# Shaping a minibinder against a Giardia thioredoxin fold protein

The target was a thioredoxin fold protein from Giardia intestinalis.

Target sequence: MYLELNALSNAYAVDVAIQHETARIVVVRFGLPDTAACTEMDELLAETMVRLSRMAIFYVVDRNVVSGFDELYELEDDDFALLFYYKGRRMQCDFGRFGRYKLTIVPPSTDTFIDLISELYYNAQLGRFSCTSPWQP

Starting minibinder: MSRKEEIIKEISENTDAIKKKFKSEKAFNKFFVDFRALIDLANDDDEEKVEKVLKKVIDYYKKNQ

Co-folded model of the target and the binder:
């Protein structure tokens, strides 16, 4: 069964999506849908969406449709980035060399991605807005 | 109607009403990008800074109506 990802078409919708969810991790993929890496990430998101629905909700933003986030999150050299939020606040997750708030490479497996979301959710439940990724790119 | 469809519908209906308050779609979009930037800046675990930043955003919006 193919499941459609939740697309956000403007920055207001992005803000509402981030602010509205009070219990789960909000995952937003900012990306260029024409790229192979972004497509691969979206396939992984679609594959895991139902299994992770108790811990996270997924949204996608087409950077060709919604302007401004490229500069905000320094995405000029990235085909996509996942950002993570909890209760309206950006979460930080240590991905080693590539920063503390965005994931810009596709996890090697669904299990790896599930482990990442579980770690974020666990820390969020403890009132923490940062964690160390169980997987280092 | 599924929960997903209900959320999408709610966002769509409120978007049109909020968008009308801005001179253009570009201004509407820029405001919320700037708003997210200010929230992200304020969320470095300083509650006084968060309150100050939010107050500035609110005052800007009031001034530019």
């Amino acid at each position: 069964m193919y499941l459609e990802l939740n697309a956000l078409s403007n920055a207001y919708a992005v803000d509402v999506a981030i602010q509205h969810e009070t219990a789960r991790i909000v995952v937003v993929r900012f990306g260029l849908p024409d790229t192979a890496a972004c497509t691969e990430m979206d396939e992984l998101l679609a594959e895991t969406m139902v299994r992770l629905s108790r811990m996270a909700i997924f949204y996608v933003v087409d950077r060709n449709v919604v302007s401004g986030f490229d500069e905000l999150y320094e995405l000029e050299d990235d085909d996509f980035a996942l950002l993570f939020y909890y209760k309206g606040r950006r979460m930080q997750c240590d991905f080693g060399r590539f920063g503390r708030y965005k994931l810009t490479i596709v996890p090697p497996s669904t299990d790896t991605f599930i482990d990442l979301i579980s770690e974020l959710y666990y820390n969020a439940q403890l009132g923490r807005f940062s964690c160390t990724s169980p997987w280092q790119p | 109607m599924s929960r997903k469809e209900e959320i999408i519908k709610e966002i769509s209906e409120n978007t049109d009403a909020i968008k009308k308050k801005f001179k253009s779609e570009k201004a509407f979009n820029k405001f919320f990008v700037d708003f997210r930037a200010l929230i992200d800046l304020a969320n470095d675990d300083d509650e006084e800074k968060v309150e100050k930043v939010l107050k500035k955003v609110i005052d800007y919006y009031k001034k530019n109506q």

Every structure here was predicted, and every outcome came from comparing computed assessments of the interface, with nothing measured.

## The middle of helix 2

We began with N29D, in the binder's second helix, and the design ranked lower than the start. Asn29 had made hydrogen bonds to the backbone of the target's Ala11 and Ser67, whereas aspartate kept only the bond to Ala11. An amide can both donate and accept hydrogen bonds, while a carboxylate only accepts, so the missing donor may have mattered.

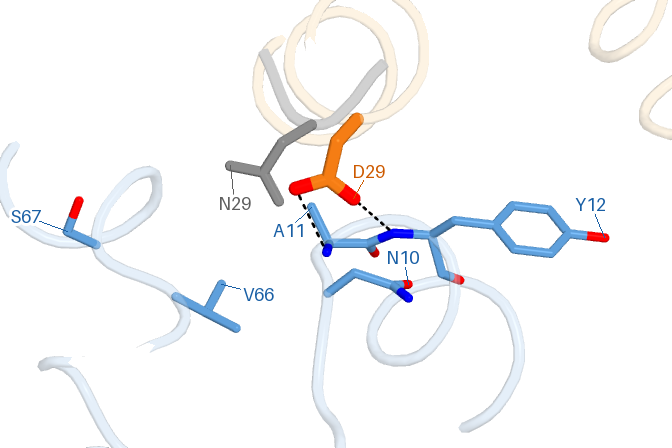
N29D is shown near target Ala11 and Ser67, with the old side chain gray, the new one orange and target residues blue. These views use one predicted model apiece and draw its polar contacts as dashes; the text goes by what most predictions agree on, which may be fewer bonds.

Next came F35Y, which left the ranking about where it was. Both rings rested against the target's Asp15, and the added hydroxyl found no new partner. The starting sequence remained the running best.

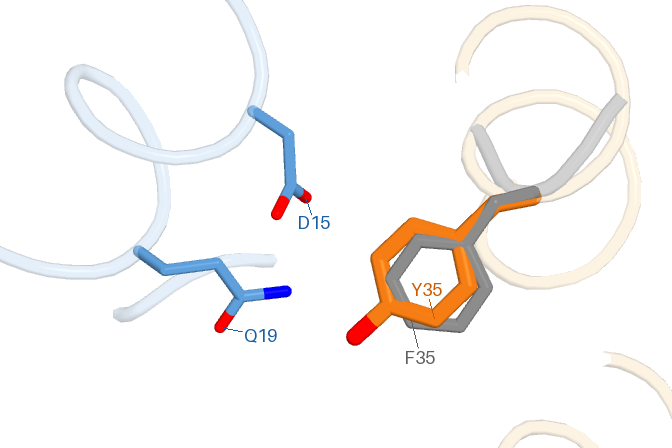
F35Y is shown beside target Asp15 and Gln19.

With R36P, the design ranked far lower. Arg36 had formed a salt bridge with the target's Asp15, leaned on its Ile18 and hydrogen-bonded to its Gly88 backbone. The variant could not be placed reliably on the target. Proline removed the charge and reach behind those contacts, and may also have distorted the helix.

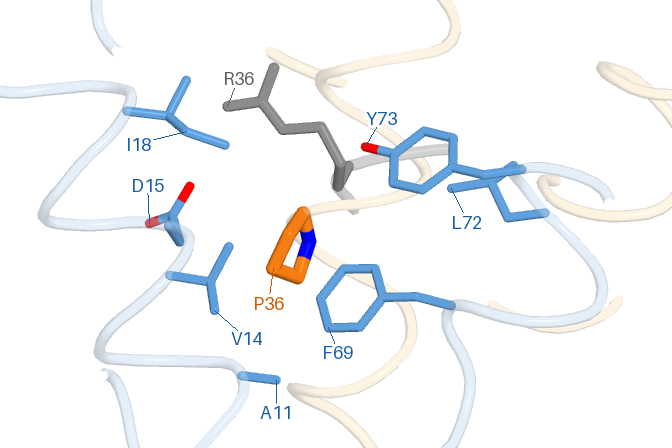
R36P is shown with target Asp15, Ile18 and Leu72.

Back at position 29, N29Q ranked lower than the start. Glutamine kept the amide but carried it one carbon farther out, and the prediction settled on no dependable binding arrangement. Bridging the target's Ala11 and Ser67 therefore seemed to require asparagine's length as well as its chemistry.

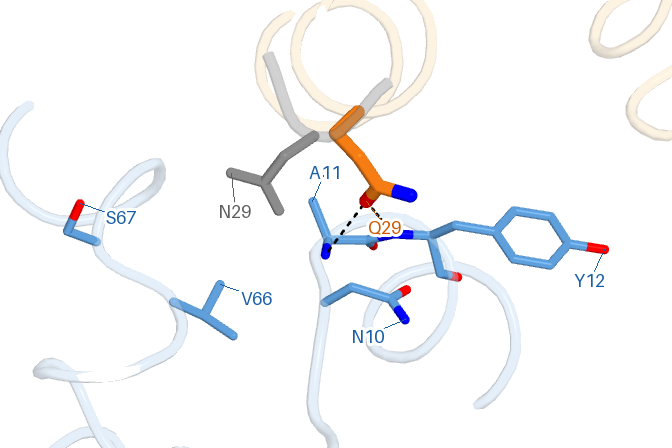
N29Q is shown near target Ala11 and Ser67.

The substitution V33F sent the design far lower in the ranking. Val33 had sat against the target's Gly68 and Phe69, and with phenylalanine the modelled complex became uncertain. Glycine lets a neighbour come very close to the backbone, so there was probably too little room for a ring.

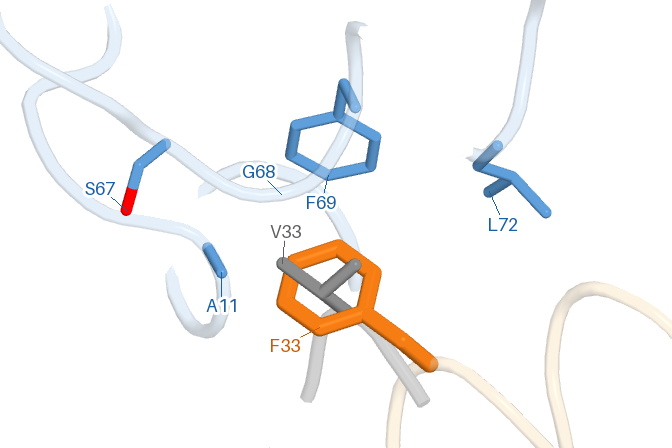
V33F is shown beside target Gly68 and Phe69.

## Around the target's Leu72 and Arg90

Farther along helix 2, L41Y ranked higher. Leu41 had made no consistent contact, but the longer tyrosine reached the target's Leu72, offering a flat ring to a nonpolar side chain.

Contacts on helix 1 changed too. The binder's Ser12 gained a hydrogen bond to target Gln19, while its Asp16 bonded to target Tyr12 and its Lys19 lay against that same ring. Meanwhile, binder Lys4 left target Asn6, and binder Ile11 left target Ala13 and Val16. The benefit could have come from the tyrosine's own contact, this rearrangement or both. L41Y was carried forward in the new running best.

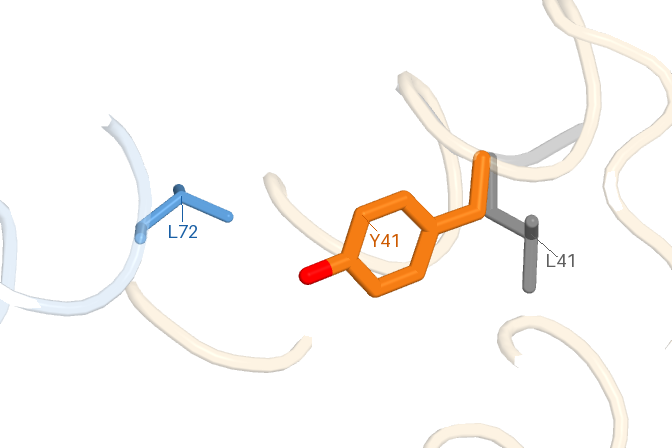
L41Y is shown next to target Leu72.

On that background, D44E ranked about the same and was not kept. Asp44, on helix 2, had made a salt bridge with the target's Arg90 and a hydrogen bond to its Gln92. Glutamate preserved only the salt bridge, suggesting that the hydrogen bond was dispensable.

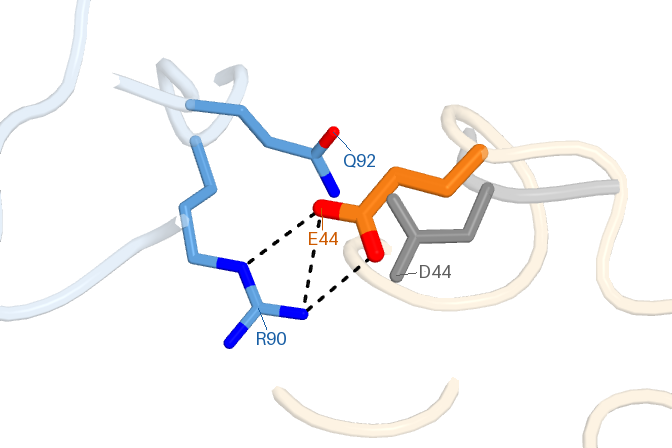
D44E is shown with target Arg90 and Gln92.

Then came R36K, and this design ranked far lower than the running best. Arg36 had engaged the target's Asp15, Ile18, Leu72 and Gly88, but lysine gave no trustworthy model of the complex. Positive charge alone was apparently insufficient. Arginine's broad, flat tip can donate hydrogen bonds in several directions, something neither lysine nor proline could reproduce with the same geometry.

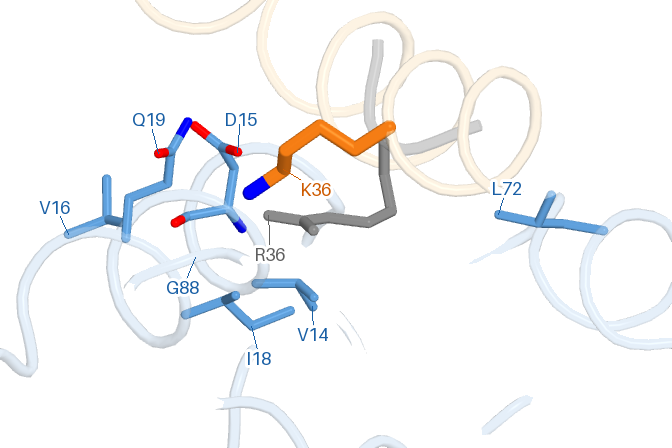
R36K is laid onto the earlier design's pose, near target Asp15, Ile18 and Gly88.

One residue along, A37D also ranked far lower. Aspartate still touched the target's Leu72, as alanine had, but the binder's Tyr41 lost its contact with that leucine. Pressing a charge against a nonpolar surface, where it must give up water, was a likely cost.

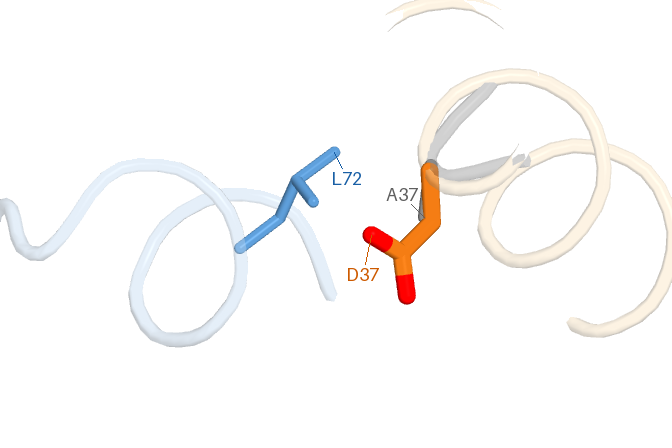
A37D is shown beside target Leu72.

## Along the target's Tyr12 and Asp15

The design carrying F32T, on helix 2, ranked lower. Phe32 had spread across the target's Ala11, Tyr12 and Asp15, while threonine reached only Ala11. Binder Ser12 also lost its bond to target Gln19, and binder Phe35 parted from target Asp15. The small polar side chain presumably could not match the phenyl ring's fit.

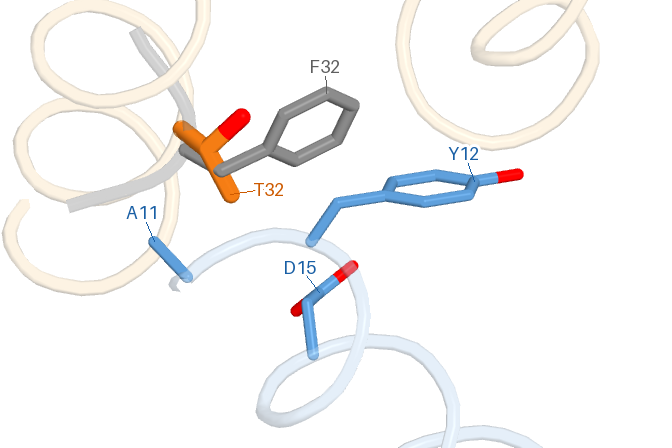
F32T is shown with target Ala11, Tyr12 and Asp15.

Over on helix 1, D16V made no real difference to the ranking and was set aside. Asp16 had hydrogen-bonded to the target's Tyr12, which valine only grazed. Elsewhere, the binder's Val33 and Arg36 gained contacts, while its Ser12, Phe32 and Phe35 lost some. Either the helix 1 hydrogen bonds contributed little, or the gains offset the losses.

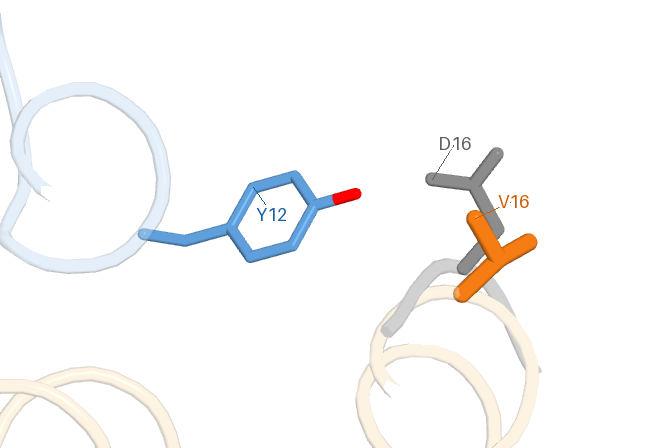
D16V is shown next to target Tyr12.

With F28W, early in helix 2, the design ranked higher. In the running best, Phe28 had touched only the target's Tyr12. Tryptophan held that contact and extended to Asn10 in the adjoining target loop, so its larger ring system probably helped by covering more surface. The running best now carried both F28W and L41Y.

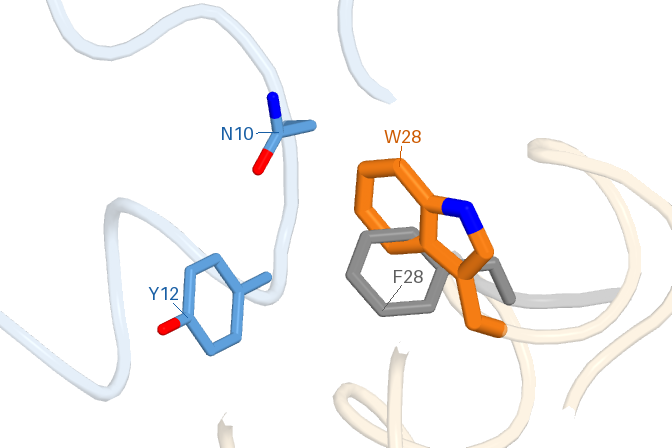
F28W is shown beside target Asn10 and Tyr12.

N29D was then tried on this new background, where it ranked far lower. Aspartate touched the target's Asn10 and Ala11, but again lost the backbone bond to its Ser67, consistent with the need for a well-placed donor. The binder's Ser12, Asp16 and Lys19 also lost their contacts, which may explain the steeper fall.

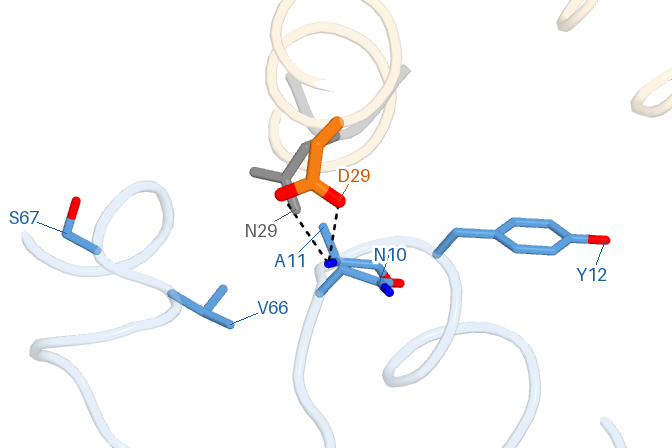
N29D is shown among target Asn10, Ala11 and Ser67.

A far lower ranking also followed F35G. Phe35 had rested on the target's Asp15, whereas glycine made no lasting contact, and binder Lys19 came away from target Tyr12. Since tyrosine had been tolerated here, a ring seemed useful. Glycine's flexibility may also have loosened the helix.

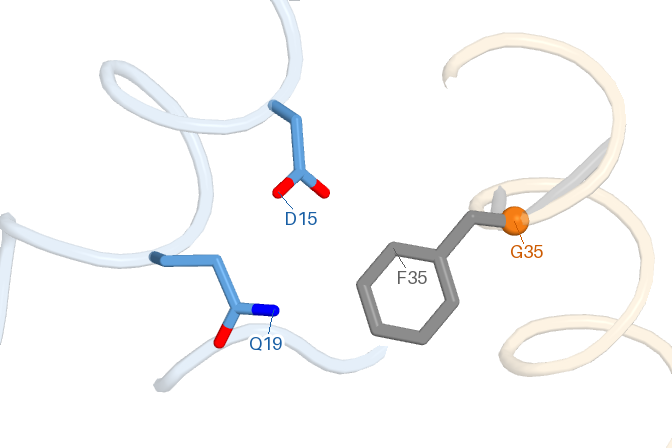
F35G is shown near target Asp15 and Gln19.

## Across the face of helix 2

Repeating D44E, now with Trp28 present, gave a design about level with the running best. This time glutamate kept both the salt bridge to the target's Arg90 and the hydrogen bond to its Gln92. Either acid appeared to serve, and Asp44 stayed.

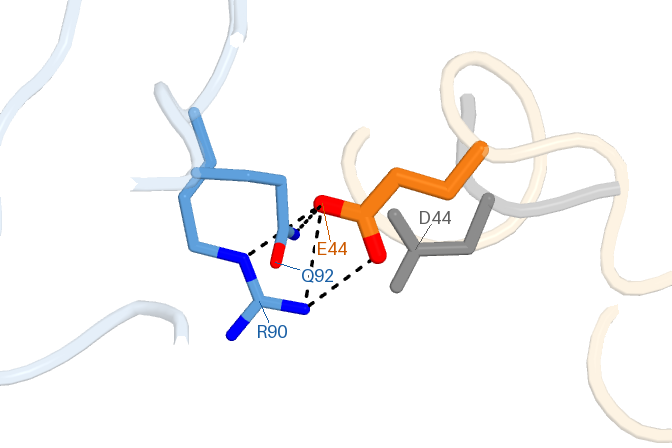
D44E is shown beside target Arg90 and Gln92.

The F32W design ranked far lower. Tryptophan touched the same target residues as phenylalanine, namely Ala11, Tyr12 and Asp15, so the contacts did not explain the drop. Taken with the threonine result, it hinted at a site suited to phenylalanine's particular size and shape.

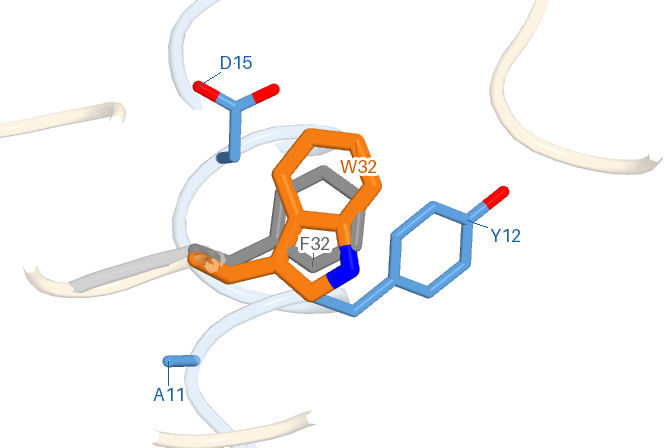
F32W is shown against target Ala11, Tyr12 and Asp15.

With V33S, the design ranked lower than the running best. Serine kept valine's contacts with the target's Gly68 and Phe69 and added a hydrogen bond to the Gly68 backbone. The binder's Arg36 and Asp40 gained contacts too, but its Ser12, Asp16 and Lys19 lost theirs. New hydrogen bonds were thus no guarantee of improvement. Alongside V33F, this suggested a preference for a compact, nonpolar side chain.

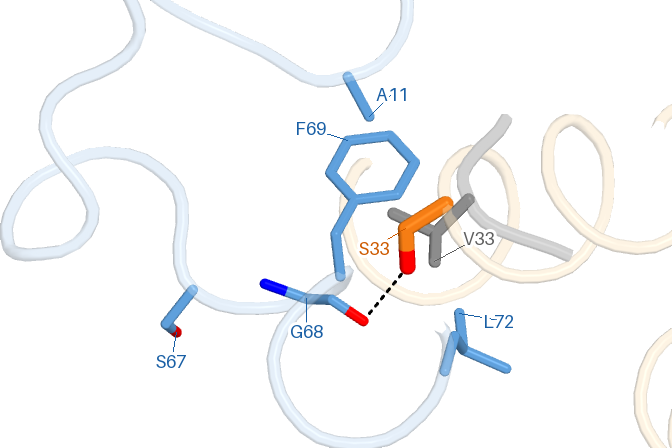
V33S is shown near target Gly68 and Phe69.

## The whole interface

The best design overall combined F28W and L41Y, and it ranked far higher than the start, with a confidently predicted interface.

Final minibinder: MSRKEEIIKEISENTDAIKKKFKSEKAWNKFFVDFRALIDYANDDDEEKVEKVLKKVIDYYKKNQ

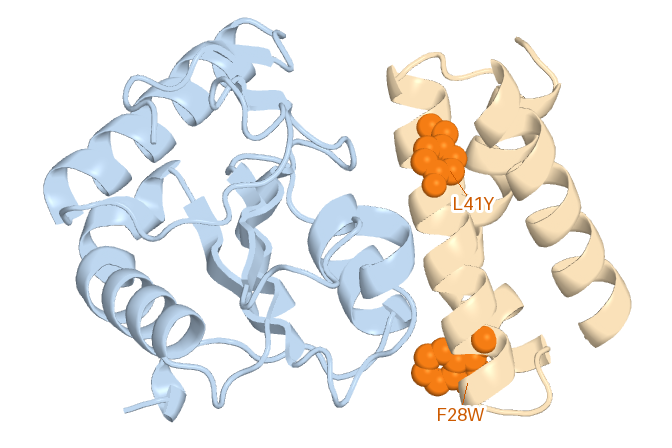
The final complex is shown with the target pale blue, the binder pale orange and the F28W and L41Y side chains as orange spheres.

So what did this target want from a binder? The predictions favored an interface carried by helix 2, with Arg36 linking the target's Asp15 and Gly88, and Asn29 bridging the target's backbone at Ala11 and Ser67. Around those anchors, they favored phenylalanine at binder position 32, compact nonpolar residues at 33 and 37, and phenylalanine or tyrosine at 35. Larger aromatics helped toward the ends of this face, where binder Trp28 covered target Asn10 and Tyr12, and binder Tyr41 reached target Leu72.

Either acid suited binder position 44, opposite the target's Arg90. The binder's Asp40 also paired with that arginine and bonded to target Tyr73, although its importance was never tested.

The predictions argued against replacing the binder's Arg36 or Asn29, even with close relatives, and against a charge at 37, glycine at 35, or a bulky or polar residue at 33. Extra size paid only in particular places: the same change from phenylalanine to tryptophan ranked higher at position 28 and far lower at 32.